# Fitting a nanobody to the helical face of a bacterial toxin

The surface this nanobody covers is mostly helix, with a short stretch of strand along one edge. Hydrophobic side chains lie among acidic residues and lysines. It belongs to a toxin from Gammaproteobacteria.

Target: MKYQLTEDADRDVKEILAYSVKSFGVAQTENYFEALKKCIELLADNPNMGNSAEDILPEYLRFPHESHIIFYKNLSSSILVVRILHERMDPKLHLKK

Starting nanobody: QVQLQESGGGLVQAGGSLRLSCATSTHISRIYYLAWFRQAPGKEREFVAVLNTFSDSTDYANSVKNRFTISRDNAKNTVYLQMNSLKPEDTAVYYCAASLVAYNPGDPAEYDNWGQGTQVTVSS

Modelled complex:
């Protein structure tokens, strides 16, 4: 099963990678990026692994990965990754629509 | 460190086609942006196309839109540039570039990893 990213989720990834390169260097960031991508692929293959995030928006699921939380929803043949937020962020402030 | 090697350049008549390849030394899943740039003699290196390997989104310079297509084959660790309807003004050395981070992925200054380039010459 494949995944799709919203524009916001893609921007979240860009910001995570930029912070990680600055803080931990290129090699650590490459490892993190590969692991993040593998995690999202696993979610696409097992879309019900995440916990309900219906307290925030209908049909949303969440799954923790390292210091971030992947917010996604099921589509007919894929998952849609909506946001990837740091675990300390308030998801209600960042998950609109 | 990502090493990049372009191939597939050559001499072609206007209206013809070429496909460039860029082999990467690491799996594409470890690279965020893969891009093609080109440089004609006496000119600055200019953006041609970029692929976001995570979202699969692509973008192109206006001068090559609808004629060039960037694509990839993850199993071969290769990114491609299919160039159709070639014009003499497409004559340049074409470079593959890779970056983990780029705020402006069309800006060559944001890329740390570059291939050696492959010559494309389009005759009139």
């Amino acid at each position: 099963m494949k995944y799709q990213l919203t524009e916001d989720a893609d921007r979240d990834v860009k910001e995570i990678l930029a912070y990680s390169v600055k803080s931990f260097g290129v090699a650590q960031t490459e490892n993190y990026f590969e692991a993040l991508k593998k995690c999202i692929e696993l979610l696409a293959d097992n879309p019900n692994m995440g916990n309900s995030a219906e307290d925030i928006l209908p049909e949303y699921l969440r799954f923790p990965h390292e210091s971030h939380i992947i917010f996604y929803k099921n589509l007919s043949s894929s998952i849609l990754v909506v946001r990837i937020l740091h675990e300390r962020m308030d998801p209600k402030l960042h998950l609109k629509k | 460190q990502v090493q990049l090697q372009e191939s597939g350049g050559g001499l072609v008549q206007a209206g013809g086609s070429l496909r460039l390849s860029c082999a990467t030394s690491t799996h594409i899943s470890r690279i965020y942006y893969l891009a093609w740039f080109r440089q004609a003699p006496g000119k600055e290196r200019e953006f041609v196309a970029v692929l976001n390997t995570f979202s699969d989104s692509t973008d192109y310079a206006n001068s090559v839109k609808n004629r060039f297509t960037i694509s990839r084959d993850n199993a071969k660790n290769t990114v491609y540039l299919q160039m159709n309807s070639l014009k003499p003004e497409d004559t340049a050395v074409y470079y593959c570039a890779a970056s983990l981070v780029a705020y402006n992925p069309g800006d060559p200054a944001e890329y740390d990893n570059w291939g050696q380039g492959t010559q494309v010459t389009v005759s009139s």

All structures and binding outcomes here are computed, not measured. Numbering runs sequentially along each chain rather than following an antibody scheme. Each round mutates the incumbent, the best nanobody so far.

## The loops around target F33

Round 1. What verdict would you give L100→Y + P105→A for binding the target?

Prediction: Unfavourable; binding goes down. In CDR3, binder L100 rests against target T29, E30 and F33. Tyrosine loses T29, and two CDR1 hydrogen bonds disappear, perhaps because the bulkier ring shifts the nanobody. Position 105 makes no steady contact either way.

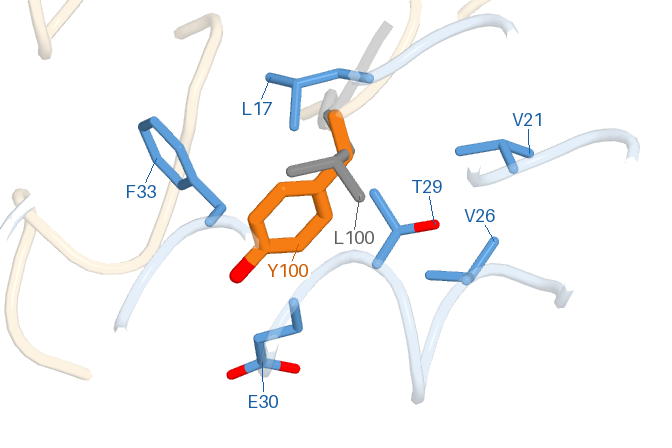
L100→Y near target T29, E30 and F33, with the old side chain gray, the new one orange and target residues blue. These views use one predicted model apiece and draw its polar contacts as dashes; the description keeps to bonds found in a majority of the models.

Round 2. Judge the I31→L + S55→I variant: does binding drop?

Prediction: Yes, it drops. CDR1 position 31 still only grazes the toxin. In CDR2, isoleucine 55 settles against target L5 but gives up serine's light touch on D10. These contacts don't clearly explain the decline.

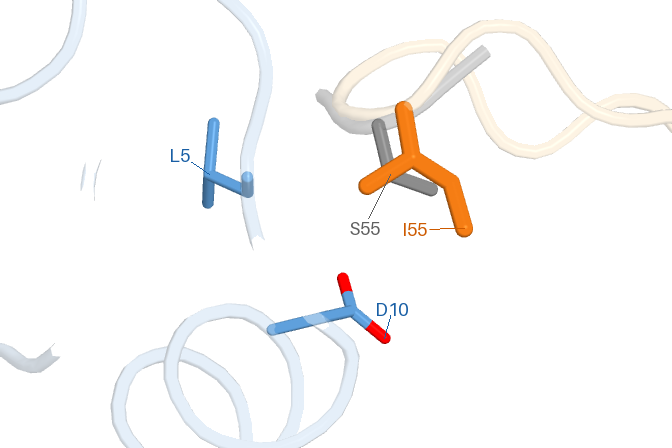
S55→I beside target L5 and D10.

Round 3. Does Y32→V + Y33→Q weaken the interaction?

Prediction: Yes, severely, leaving no reliable pose. In CDR1, binder Y32 hydrogen-bonds to target D10 and lies against V13, K14, L17 and F33, while binder Y33 merely brushes K14. Valine has neither tyrosine's reach nor its hydroxyl, a plausible cause, though the mutations aren't separated.

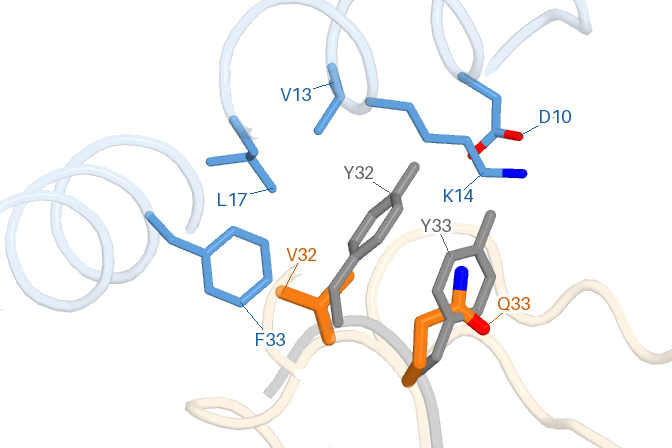
Y32→V + Y33→Q with target D10, V13, K14, L17 and F33.

Round 4. What is your verdict on R30→N + F54→V + D56→E + A102→M?

Prediction: Very unfavourable; binding falls sharply, and the nanobody cannot be placed with confidence. Asparagine cannot replace binder R30's salt bridges to target E30 and E34. Valine may also underfill the space F54 occupies among target Y3, L5, V13, F33, K37 and I40. Binder D56 and A102 have no steady contacts to lose.

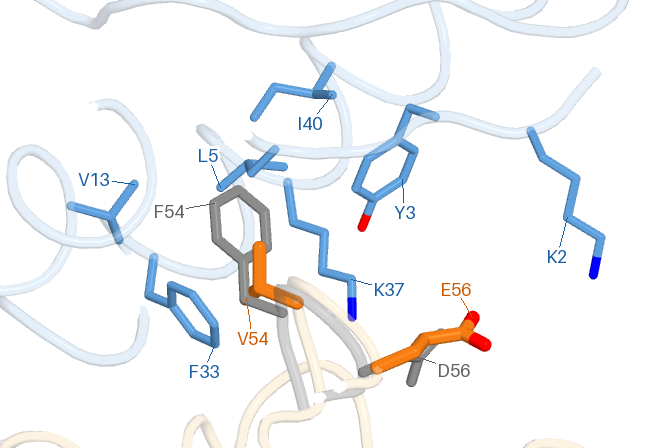
F54→V + D56→E near target Y3, L5, V13, F33, K37 and I40.

Round 5. Judge Y33→D + L100→R: does binding drop?

Prediction: Yes, steeply, with no dependable pose. Both mutations introduce charge, one beside target K14 and the other where leucine covers target T29, E30 and F33. Opposite charges are nearby, but the cost of shedding water may outweigh their attraction.

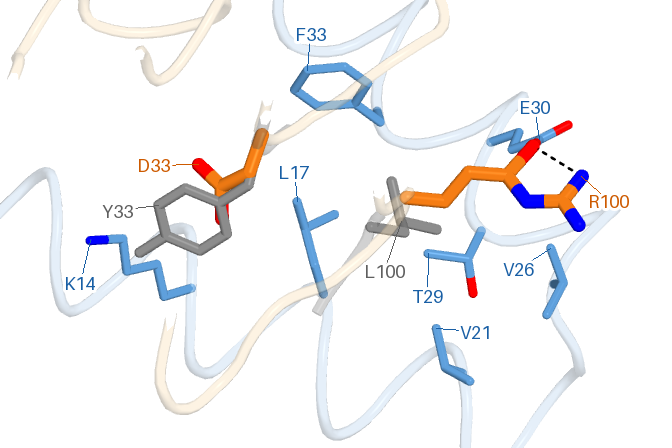
Y33→D + L100→R with target K14, T29, E30 and F33.

## The strand edge and the helices under CDR3

Round 6. Does F54→I + Y103→W weaken the interaction?

Prediction: No, it tightens, and this variant becomes the incumbent. Binder I54 keeps the backbone hydrogen bond to target Y3, with its packing reduced to L5, F33 and K37. In CDR3, Y103 meets only target A18, whereas tryptophan also covers K14 and E15. The broader ring may drive the gain, but CDR1 adds contacts too: I28 with target K37, and Y33 with target K14.

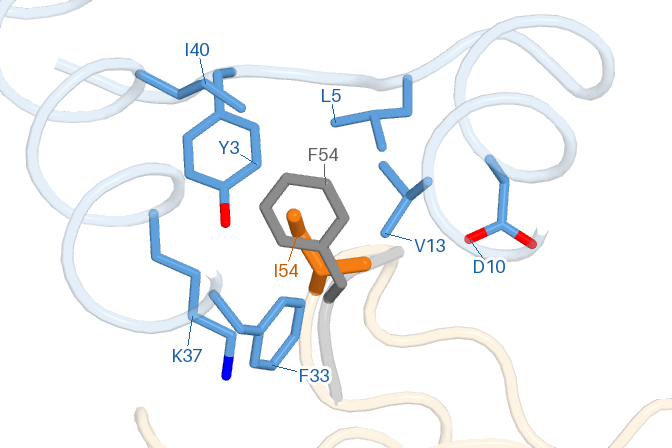
F54→I among target Y3, L5, V13, F33, K37 and I40.

Round 7. How would you rate L100→I + A102→G?

Prediction: Favourable; binding goes up, and both mutations carry forward. Isoleucine meets the same target T29, E30 and F33, and glycine skims target K14 as alanine does. The two newly gained CDR1 contacts vanish, so the contacts leave this improvement unexplained.

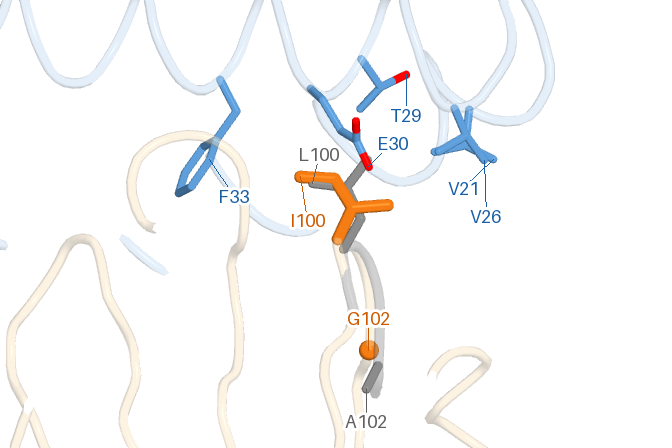
L100→I + A102→G near target V21, V26, T29, E30 and F33.

Round 8. Judge Y32→Q + W103→H: does binding drop?

Prediction: Yes, heavily, and no convincing pose emerges. Glutamine removes the ring lying across target V13, K14, L17 and F33, while histidine shrinks the one over K14 and E15. Lost aromatic surface at either site could be responsible.

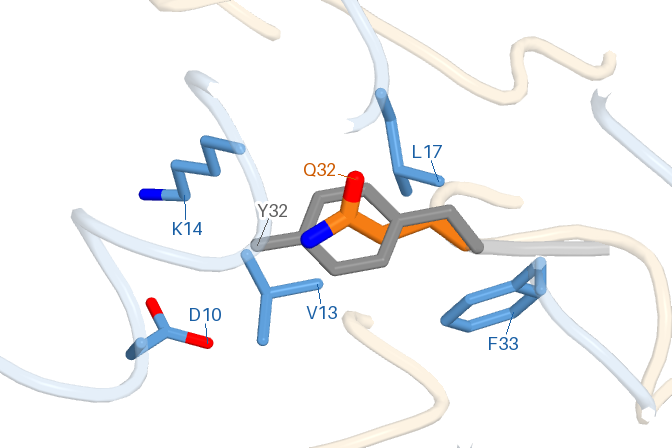
Y32→Q facing target D10, V13, K14, L17 and F33.

Round 9. Does I31→W + D56→F + V101→A + A109→D weaken the interaction?

Prediction: No, it strengthens, and all four join the incumbent. Where I31 makes only glancing contact, tryptophan hydrogen-bonds to target E30. Previously idle position 56 now leans on target Y3, and binder S29 gains a backbone hydrogen bond with target K37.

These additions seem to outweigh the losses: A101 keeps target L17 but releases A18 and V21, and binder Y33 loses a hydrogen bond to target K14. Position 109 stays out of steady contact.

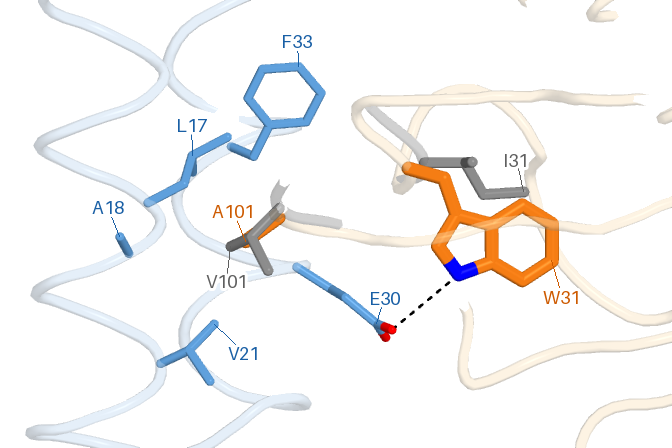
I31→W + V101→A with target L17, A18, V21, E30 and F33.

## Around target K37

Round 10. What verdict would you give S29→L + T53→I + I54→N + D112→S?

Prediction: Strongly unfavourable; binding plunges and the pose becomes uncertain. Binder S29 and T53 hydrogen-bond to target E34 and K37, and both lose their hydroxyls. Asparagine 54 brings a polar amide to target L5, V13 and F33, probably a poor match. Binder D112 only brushes target V26 in the incumbent.

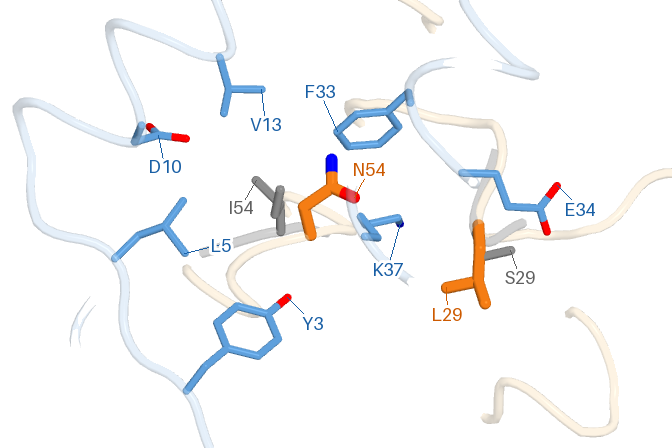
S29→L + I54→N, laid onto the incumbent's pose, near target Y3, L5, F33, E34 and K37.

Round 11. Judge T53→A + I54→R: does binding drop?

Prediction: Yes, by a wide margin, without a trustworthy pose. Alanine lacks the hydroxyl that threonine offers target K37. Arginine would place a positive charge in a greasy hollow beside that same lysine, which likely compounds the damage.

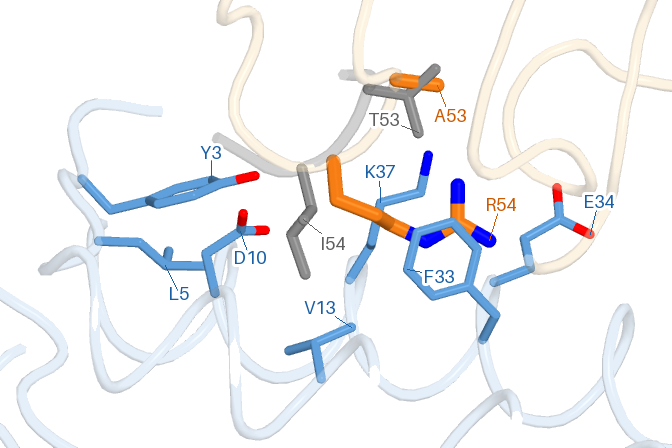
T53→A + I54→R, overlaid on the incumbent's pose, with target L5, V13, F33 and K37.

## The acidic sites: target D10, E30 and E34

Round 12. Does Y32→R + N52→Q + S55→T + A101→T weaken the interaction?

Prediction: Yes, greatly. Arginine 32 still lies along target K14, L17 and F33 but loses V13 and the D10 hydrogen bond. Binder T101 lets go of target L17, and I54 loses its packing against target Y3. Binder Q52 preserves asparagine's bond to D10 and T55 presses closer to it, apparently without compensating.

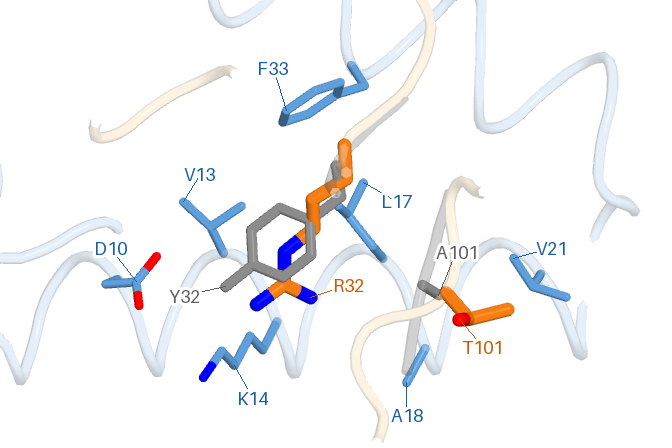
Y32→R + A101→T beside target D10, V13, K14, L17 and F33.

Round 13. What is your verdict on Y32→Q + S55→P?

Prediction: Very unfavourable; binding goes far down, and no credible complex forms. Glutamine can hydrogen-bond but probably cannot reproduce tyrosine's broad packing. Proline, replacing a serine that skims target D10, may also distort CDR2.

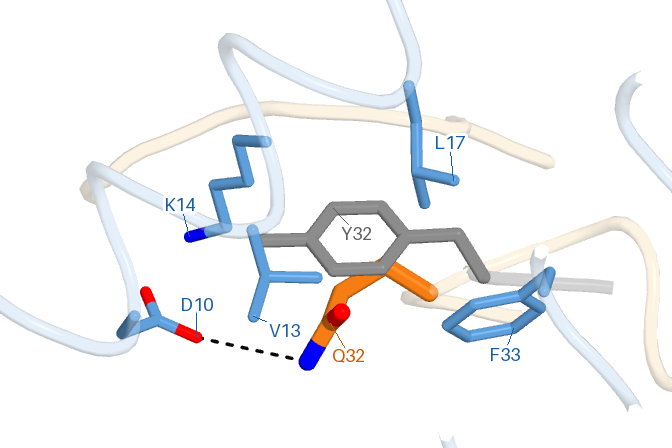
Y32→Q amid target D10, V13, K14, L17 and F33.

Round 14. Judge Y33→R + I100→Y: does binding drop?

Prediction: Yes, sharply. Arginine 33 loses tyrosine's faint contact with target K14, possibly through charge repulsion. Tyrosine 100 keeps target E30 but trades T29 and F33 for V26. Binder S29 and W31 each lose a hydrogen bond, and I54 its packing against target Y3, suggesting a wider disturbance.

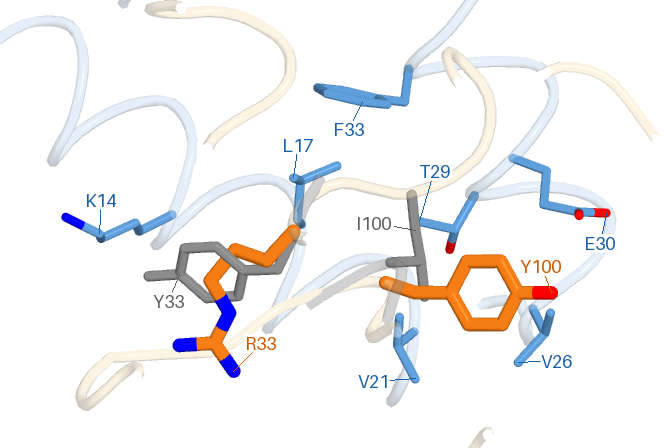
Y33→R + I100→Y near target K14, V26, T29, E30 and F33.

Round 15. Does R30→Q + Y33→D weaken the interaction?

Prediction: Yes, drastically. Glutamine 30 still touches target E34 but forfeits arginine's salt bridges and its hydrogen bond to target N31. Aspartate 33 forms no steady pairing with target K14. Binder W31 and N52 also lose their hydrogen bonds. Making CDR1 more negative probably suits this acidic patch poorly.

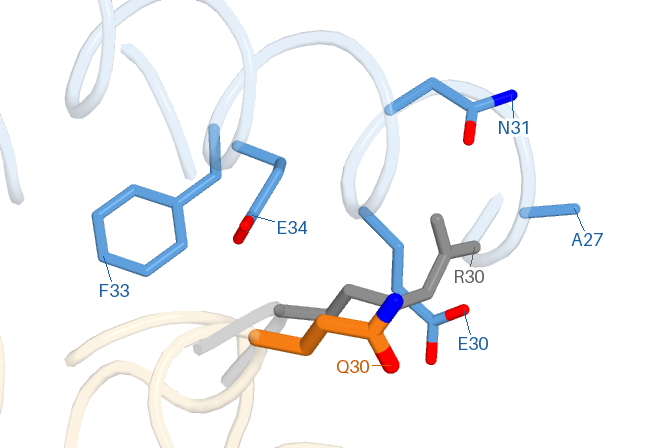
R30→Q opposite target E30, N31 and E34.

Round 16. How would you rate R30→S + Y32→K + S55→N + F56→V?

Prediction: Highly unfavourable; binding falls steeply, with the pose unresolved. The variant removes the charge paired with target E30 and E34, the tyrosine bonded to D10 and the ring against Y3, besides altering a marginal D10 contact. No single mutation can take the blame.

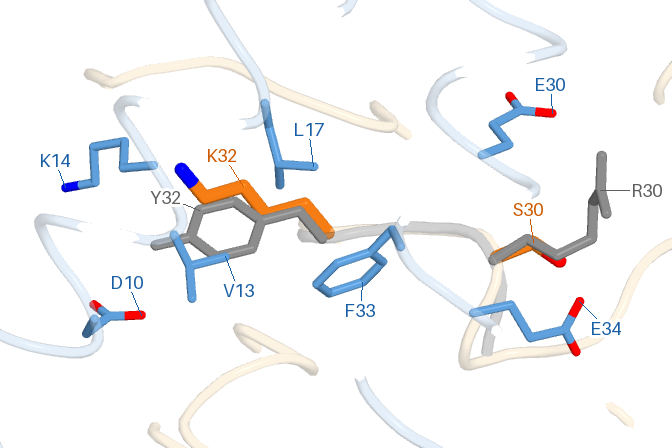
R30→S + Y32→K, placed on the incumbent's pose, with target D10, L17, E30, F33 and E34.

## The whole interface

The best design comes from round 9 and is predicted to bind far better than the start. It carries I31→W + F54→I + D56→F + L100→I + V101→A + A102→G + Y103→W + A109→D.

Final nanobody: QVQLQESGGGLVQAGGSLRLSCATSTHISRWYYLAWFRQAPGKEREFVAVLNTISFSTDYANSVKNRFTISRDNAKNTVYLQMNSLKPEDTAVYYCAASIAGWNPGDPDEYDNWGQGTQVTVSS

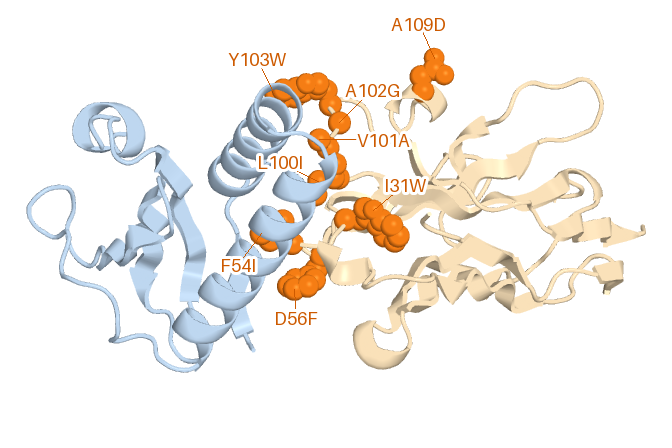
The final complex, with the target pale blue, the binder pale orange and side chains that differ from the start as orange spheres.

Every round combines mutations, so individual preferences are inferences. At the centre, the predictions favour binder Y32, whose ring covers hydrophobic helix surface while it bonds to target D10, and isoleucines at binder positions 54 and 100 against target F33.

Around that core, they favour a positive R30 for target E30 and E34, with hydrogen bonds from binder S29, W31, N52 and T53. At the rim, they favour aromatics: F56 on target Y3, and W103 across target K14 and E15. Small residues suffice at binder positions 101 and 102.

The predictions argue against replacing binder R30, Y32 or even the lightly engaged Y33, against valine or polar side chains at 54, and against tyrosine or arginine at 100.